Target, a eukaryotic transmembrane protein 256 homolog: MAAVASVGQSVFYKIAGVSGFFAVIAGAYGSHAPSLNKPEAVKYKEVMQTGNLYHLVHTIVLLAVPFANKPKLVGGIFVTGMTLFSGSCYVVALAQNRKLGRLAPVGGTLLMAGWLAFLL

Starting antibody Fv: VH: EVQLVQSGAEVKKPGASVKVSCKASGYTLTDYDMHWVRQAPGQGLEWIGGIERDNGEIIYRRKFQGRVTMTADTSTSTVYMELSSLRSEDTAVYYCAREKGGGFDYWGQGTLVTVSS VL: DVQVTQSPSSLSASVGDRVTITCRSSQSEILFFTIYFYSWYLHKPGKAPQLLIYENPNRASGVPDRFSGSGSGTDFTLTISSLQPEDFATYYCMQADPTFPTFGQGTKVEIK

Backbone model:
Amino acid sequence: MAAVASVGQSVFYKIAGVSGFFAVIAGAYGSHAPSLNKPEAVKYKEVMQTGNLYHLVHTIVLLAVPFANKPKLVGGIFVTGMTLFSGSCYVVALAQNRKLGRLAPVGGTLLMAGWLAFLL
Amino acid sequence: EVQLVQSGAEVKKPGASVKVSCKASGYTLTDYDMHWVRQAPGQGLEWIGGIERDNGEIIYRRKFQGRVTMTADTSTSTVYMELSSLRSEDTAVYYCAREKGGGFDYWGQGTLVTVSS
Amino acid sequence: DVQVTQSPSSLSASVGDRVTITCRSSQSEILFFTIYFYSWYLHKPGKAPQLLIYENPNRASGVPDRFSGSGSGTDFTLTISSLQPEDFATYYCMQADPTFPTFGQGTKVEIK
């Protein structure tokens, strides 16, 4: 009862709300953007879709973070990982520039670490 | 009209340095990344390093870090690659190549560097 | 380090044959969370390499439509639908992450 009552006050619950809103916008934009529907942009559209998938999934995970043993650690890792991974995917796809993806591996590694951090 | 013209062949002794030039024409040097690639006899293509168009950042493959220096002179539209502490295994044809859209679309004619005692 | 392996290392073919060359990376985008791009090059002795395919599967300007790129993930393929006399050469794939391009070892296409 006490844990349920405090979830709405968690900063990660509010972050999930905002993140989810923008993830839905990014998915809609990625589907309709003329630049991503050009024949030569096939790889970039794939990258956009991957970034959006990871953005949505890990946004949902933020709703569970307040229940973790170490919610600040777990939530901080996920927020950082999502920003770096999905943000890199979005920037690469929308700018159509492979060199803007340098931080994606760091972001992905943080997402993996965030899942493992639930064990702590 | 886009052309990359490299300096002539070089013969060097082990331990020396070589500086290869690549003059670009038909486009503005700073609009595209420039890369250096080599091919030793009987071997495949090997990327050495590159200069980014936007910020002039220079990135070397780790194998060459500390022995290679790449520079650009925008006033002459020329890119340079200097390789120091030469060894016999550095004998190769060295190419400059322009990157456009993730592909190396224009290449220099190649510069043979021979390292022998 | 990423290793890029081409298959086969060499092949013999006749004019008119369909030729297929495969490029495989030792590292997956999924496992390393790295966004990779692939390109293909033709190289003849005494000449500079020539771009065929960029950001797979896009054909470079001026490249005949007998050249096509396909594949995804870690396996990428260059296909020459009907080999011509000028196509006997060594072919290289190149994998690029955001920082470091890596060439495959090459595939030599020889006259049978």
């Amino acid at each position: 009862m006490a844990a349920v009552a405090s979830v709405g006050q968690s900063v990660f619950y509010k972050i999930a709300g905002v993140s989810g809103f923008f993830a839905v916008i990014a998915g809609a934009y990625g589907s309709h953007a003329p630049s991503l529907n050009k024949p030569e942009a096939v790889k970039y559209k794939e990258v956009m879709q991957t970034g959006n998938l990871y953005h949505l999934v890990h946004t949902i995970v933020l709703l569970a973070v307040p229940f973790a043993n170490k919610p600040k650690l777990v939530g901080g890792i996920f927020v950082t990982g999502m920003t770096l991974f999905s943000g890199s995917c979005y920037v690469v796809a929308l700018a159509q520039n492979r060199k803007l993806g340098r931080l994606a591996p760091v972001g992905g590694t943080l997402l993996m670490a965030g899942w493992l951090a639930f064990l702590l | 009209e886009v052309q990359l013209v490299q300096s002539g062949a070089e013969v060097k002794k082990p331990g020396a340095s070589v500086k290869v030039s690549c003059k670009a024409s038909g486009y503005t040097l700073t609009d595209y990344d420039m890369h250096w690639v080599r091919q030793a006899p009987g071997q495949g293509l090997e990327w050495i390093g590159g200069i980014e168009r936007d910020n002039g950042e220079i990135i070397y493959r780790r194998k060459f870090q500390g022995r290679v220096t790449m520079t650009a002179d925008t006033s002459t539209s020329t890119v340079y690659m200097e390789l120091s502490s030469l060894r016999s295994e550095d004998t190769a044809v060295y190419y400059c190549a322009r990157e456009k859209g993730g592909g190396f679309d224009y290449w220099g004619q190649g510069t043979l560097v021979t390292v022998s005692s | 380090d990423v290793q890029v392996t081409q298959s086969p290392s060499s092949l013999s073919a006749s004019v008119g044959d369909r030729v297929t060359i495969t490029c495989r990376s030792s590292q997956s985008e999924i496992l390393f969370f790295t966004i990779y791009f692939y390109s293909w090059y033709l190289h003849k002795p005494g000449k500079a390499p020539q771009l065929l395919i960029y950001e797979n599967p896009n054909r470079a300007s001026g490249v005949p439509d007998r050249f096509s790129g396909s594949g995804s993930g870690t396996d990428f393929t260059l296909t020459i639908s009907s080999l011509q006399p000028e196509d006997f050469a060594t072919y290289y794939c190149m994998q690029a992450d955001p920082t470091f391009p890596t060439f495959g070892q090459g595939t030599k296409v020889e006259i049978k």

The site is mostly helical. It combines basic residues (K43, R98, K99, R102), a largely hydrophobic surface (V47, Y54, F85, V92, M112) and a loop carrying P39 and E40. Target residues have no prefix. Binder residues are marked H: (heavy) or L: (light) and numbered sequentially along each chain. Every structure and binding effect here is computed, not measured.

Round 1 combines H:E52→Y, L:Y54→K and L:D97→Y. H:E52 forms a salt bridge with R102, L:Y54 grazes E40, and the L:D97 backbone hydrogen-bonds to R98. In this binder, the set sharply reduces predicted binding. No reliable pose emerges. Losing the charge pair may contribute, but the mutations cannot be separated.

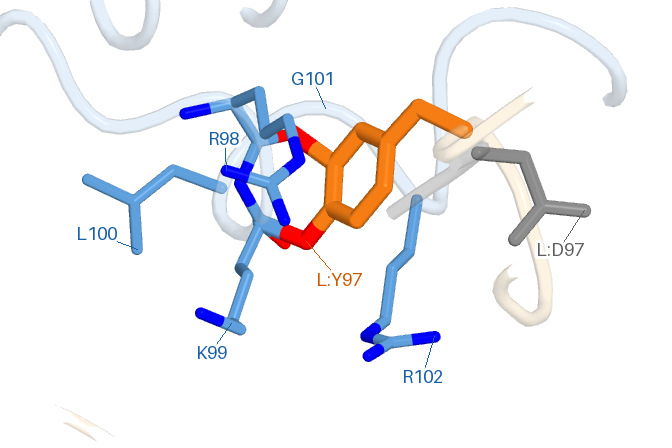
L:D97→Y near R98, K99 and R102, with the old side chain gray, the new one orange and target residues blue. Each close-up shows one of several predicted models, with close polar atoms joined by dashes; the discussion ignores those that don't recur across predictions.

Round 2 makes L:T34→G, L:I35→Y and L:Y36→F in CDR-L1. L:T34 brushes P105, L:I35 rests against V47 and V92, and the L:Y36 backbone bonds to K43. Upon mutation, the complex is predicted to form less readily. L:Y35 adds contacts with G101 and the R98 backbone, but the pose shifts, breaking the L:E29 salt bridge to K43 and the L:F33 contact with M112. The rearrangement apparently costs more than it gains.

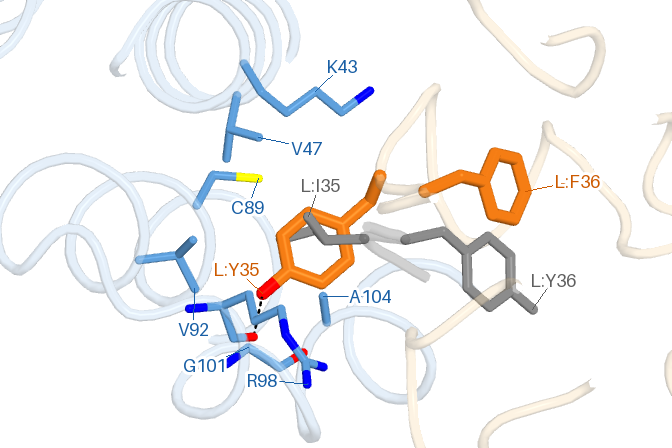
L:I35→Y and L:Y36→F with K43, V47, V92 and R98.

Round 3 changes L:N58, which lies against E40 and hydrogen-bonds to its backbone. Variant L:N58→Y, scored against the target: a large loss in predicted affinity. The placement becomes uncertain, perhaps because a ring cannot reproduce the small amide's fit.

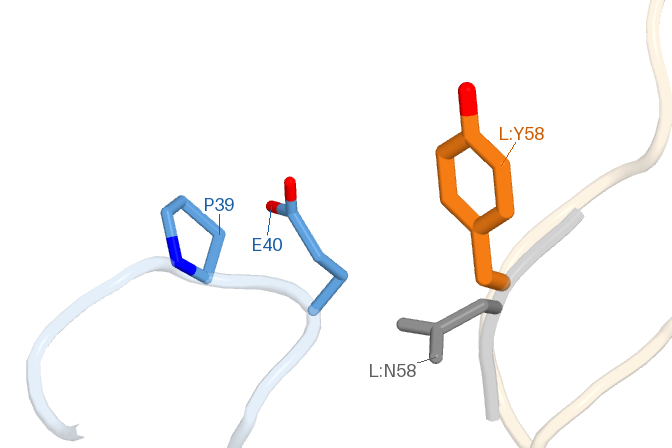
L:N58→Y near P39 and E40, overlaid on the earlier pose.

Round 4 puts L:E29→Q, L:T34→G and L:P98→H on the binder. L:E29 pairs with K43, L:T34 skims P105, and L:P98 contacts K99, G101 and R102. Computed affinity falls far below the running best. Without a dependable pose, contacts cannot explain the loss.

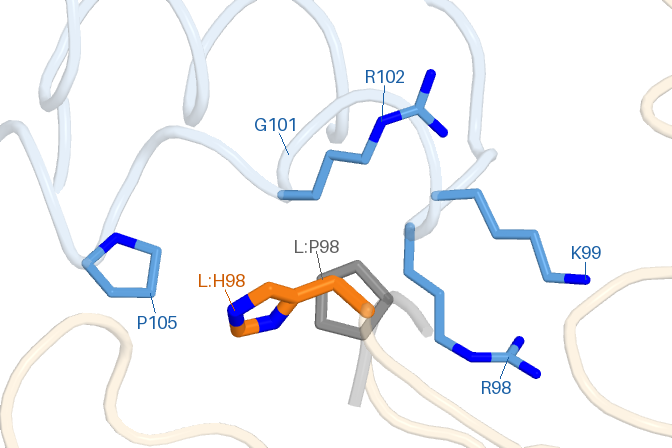
L:P98→H beside K99, G101 and R102.

Round 5 tests L:D97→W, where the CDR-L3 backbone bonds to R98. Basically, it pushes predicted binding steeply downward. No convincing complex results. Aspartate may support the loop's shape or complement the nearby positive charge in a way bulky tryptophan cannot.

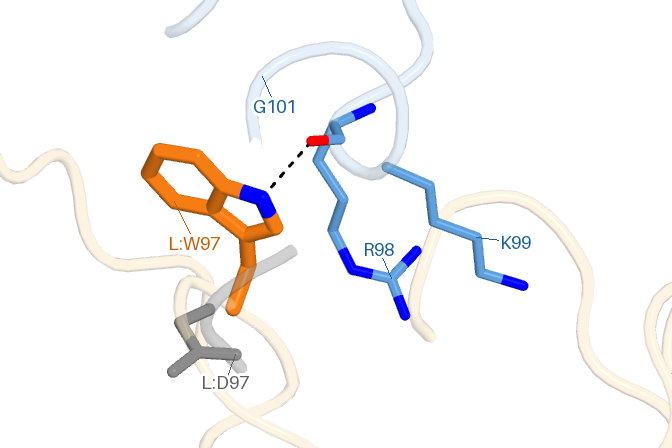
L:D97→W beside R98, K99 and G101.

Round 6 combines H:E99→Q, L:Y54→H and L:N58→R. H:E99 bridges to R98 and K99, while both light-chain residues touch E40. Here is the call: predicted binding is far down. The pose is unresolved, though removing an acid and adding a base plausibly suits this basic site poorly.

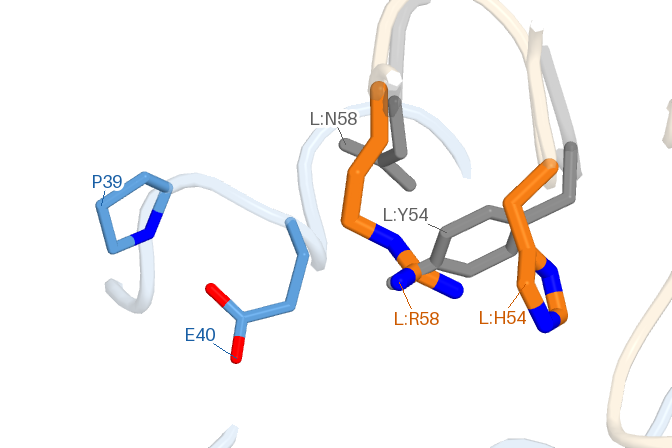
L:N58→R and L:Y54→H near P39 and E40, overlaid on the earlier pose.

Round 7 makes H:E99→W alone, replacing that same partner of R98 and K99. In this binder, it greatly reduces predicted binding. No trustworthy pose remains, and lost charge, added bulk or both could be responsible.

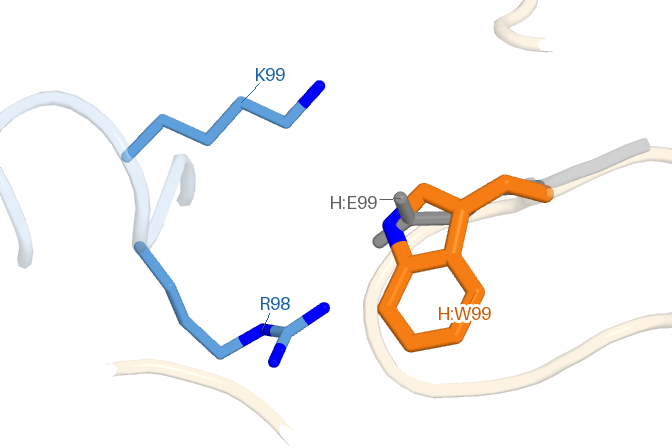
H:E99→W beside R98 and K99.

Round 8 tries L:T34→L at a glancing contact with P105. Upon this mutation, the modelled complex forms less readily. Leucine does settle against P105, so the contacts do not account for the decline.

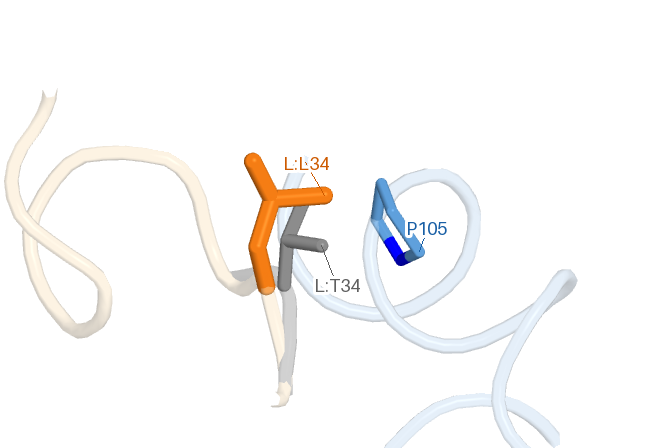
L:T34→L beside P105.

Round 9, still on the starting design, changes L:P98, which contacts K99, G101 and R102 and bonds to R102 through its backbone. Variant L:P98→Y, scored against the target: a gain in predicted affinity, making it the running best. Tyrosine keeps those neighbours without the backbone bond, so its broader surface may compensate.

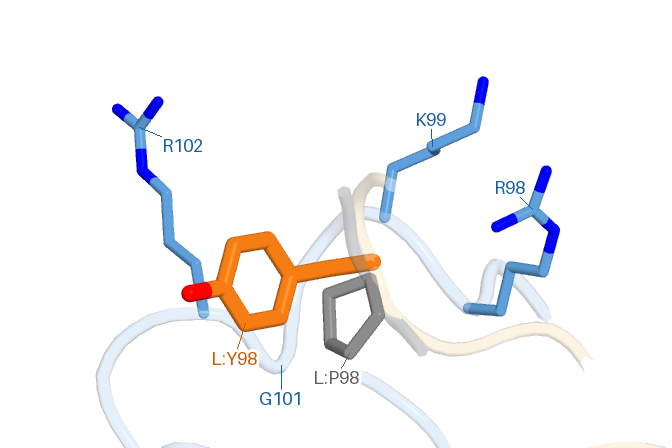
L:P98→Y with R98, K99, G101 and R102.

Round 10 puts L:N58→T on the binder, replacing the amide bonded to the E40 backbone. Computed affinity drops heavily relative to the running best. Threonine still touches E40 but bonds to the P39 backbone instead, suggesting that the exact geometry matters.

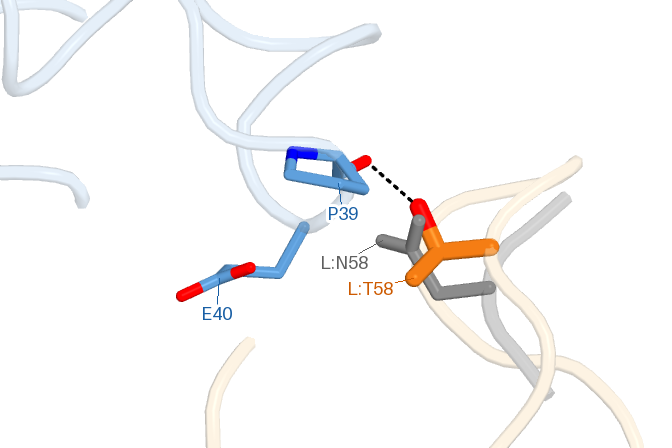
L:N58→T beside P39 and E40.

Round 11 combines H:G102→S, L:I35→F and the reversion L:Y98→P. H:G102 has no lasting contact, L:I35 meets V47, C89 and V92, and L:Y98 meets K99, G101 and R102. Basically, the set pushes predicted binding upward, and all three carry forward. H:S102 hydrogen-bonds to R98, L:F35 contacts V47, C89 and A104, and both L:P98 and L:T99 regain bonds to R102. The added hydroxyl and ring plausibly help, though neither is isolated.

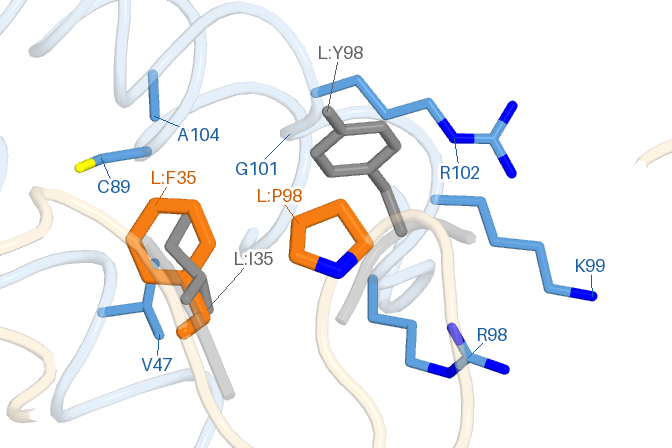
L:I35→F and L:Y98→P with V47, C89, R102 and A104.

Round 12 makes L:F32→H, L:F35→P and L:Y36→L. L:F35 sits against V47, C89 and A104, while L:F32 grazes P105 and L:Y36 grazes K43. Here is the call: predicted binding is sharply down. Proline retains only V47, and L:T99 loses its bond to R102. Reduced hydrophobic contact and a constrained backbone are possible causes.

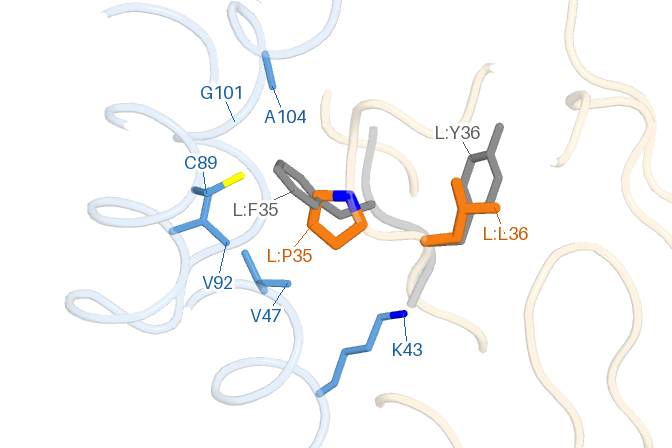
L:F35→P and L:Y36→L with K43, V47, C89 and A104.

Round 13 combines H:E57→L, L:F33→R and L:Y36→L. H:E57 pairs with R102, L:F33 covers Y54, F85, G108 and M112, and L:Y36 brushes K43. In this binder, the set boosts predicted binding and becomes the running best. H:L57 and L:R33 scarcely reach the target, and L:E29 loses its salt bridge. However, L:L31 takes over Y54 and F85, the L:L36 backbone bonds to K43, and H:S102 presses against R98. A reseated CDR-L1 may explain the gain, which cannot be assigned to one mutation.

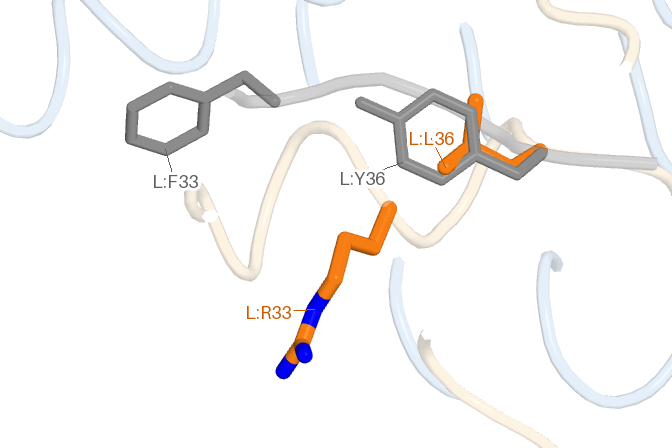
L:F33→R and L:Y36→L, with the old binder overlaid on the new pose.

Round 14 makes H:E99→Y, L:D97→N and L:P98→W. The old residues respectively bridge to R98 and K99, bond to R98, and lie along K99, G101 and R102. Upon mutation, the complex is predicted to form much less readily. H:Y99 hydrogen-bonds to R98 and L:W98 reaches P105, but H:S102 and L:T99 lose their bonds. Neutral contacts probably substitute poorly for the glutamate's salt bridges.

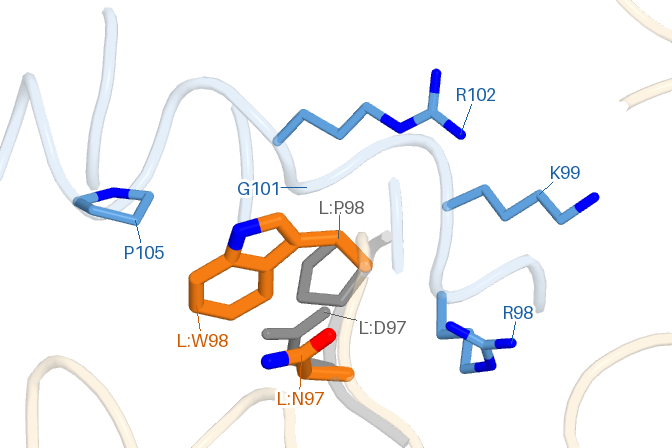
L:P98→W and L:D97→N with R98, G101, R102 and P105.

Round 15 changes H:S102 (bonded to R98), L:L31 (against Y54, F85 and G108) and L:P98 (along K99, G101 and R102). Variant H:S102→N, L:L31→E, L:P98→A, scored against the target: a large loss in predicted affinity. H:N102 adds a bond to Y44, but L:E31 loses Y54, L:A98 loses K99 and L:F35 loses F85. A carboxylate on the hydrophobic surface is one likely liability.

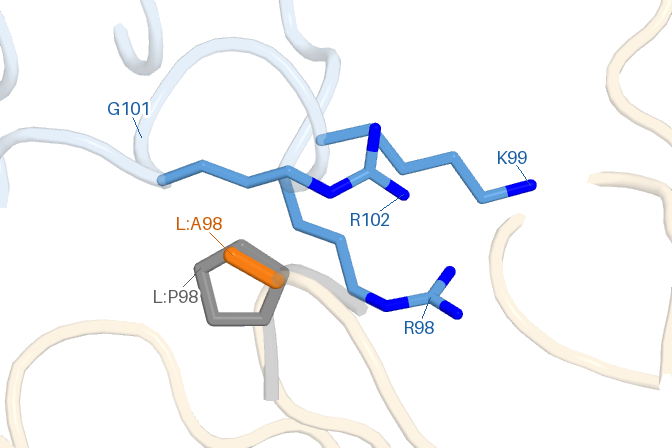
L:P98→A with R98, K99, G101 and R102.

Round 16 puts H:D33→N, H:E52→D and L:F35→R on the binder. The acids pair with K99 and R102 respectively, and L:F35 now nestles among F85, S88, C89, V92, G101 and A104. Computed affinity decreases greatly relative to the running best. No pose is credible. Disrupted salt bridges and a charge at a nonpolar position could each contribute.

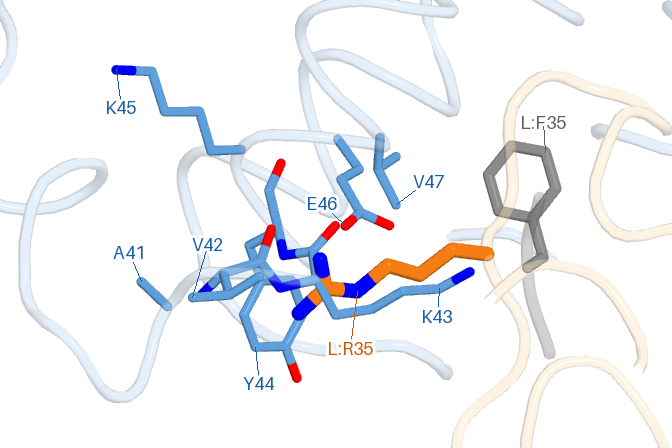
L:F35→R with A41 through V47, overlaid on the earlier pose.

Round 17 tests L:L31→M, where leucine contacts Y54, F85 and G108. Basically, it leaves predicted binding about where it was, and leucine stays. Methionine keeps those contacts and adds M112, suggesting that either hydrophobic side chain serves.

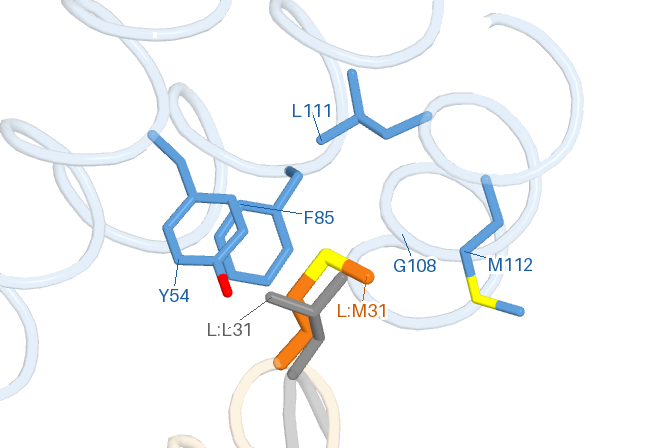
L:L31→M with Y54, F85, G108 and M112.

The overall best is the round 13 design, with a confidently modelled interface and predicted binding far better than the start. It carries H:E57→L, H:G102→S, L:F33→R, L:I35→F and L:Y36→L.

Final sequence: VH: EVQLVQSGAEVKKPGASVKVSCKASGYTLTDYDMHWVRQAPGQGLEWIGGIERDNGLIIYRRKFQGRVTMTADTSTSTVYMELSSLRSEDTAVYYCAREKGSGFDYWGQGTLVTVSS VL: DVQVTQSPSSLSASVGDRVTITCRSSQSEILFRTFLFYSWYLHKPGKAPQLLIYENPNRASGVPDRFSGSGSGTDFTLTISSLQPEDFATYYCMQADPTFPTFGQGTKVEIK

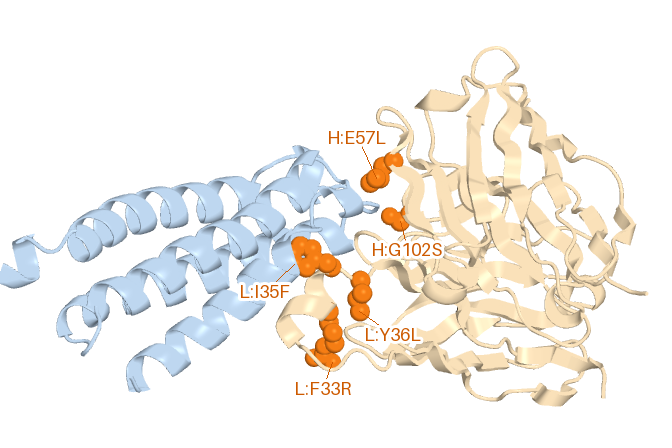
The final complex, with the target pale blue, the binder pale orange and side chains that differ from the start as orange spheres.

At the target's basic patch, the predictions favor acids: H:D33 for K99, H:E52 for R102, and H:E99 for R98 and K99. Small polar H:S102 and L:T99 add hydrogen bonds, alongside the backbones of L:D97 and L:P98. Tyrosine is also favored at L:98 in the starting background.

On the hydrophobic surface, they favor leucine or methionine at L:31 and phenylalanine at L:35, with L:F32 against P105 and M112. Nearby, L:F37 and L:E55 engage Y44, and L:N58 holds the E40 backbone.

The predictions disfavor every tested replacement of L:N58 or H:E99, tryptophan at L:97 and leucine at L:34. On weaker evidence from combined mutations, they also argue against glutamate at L:31 and proline or arginine at L:35.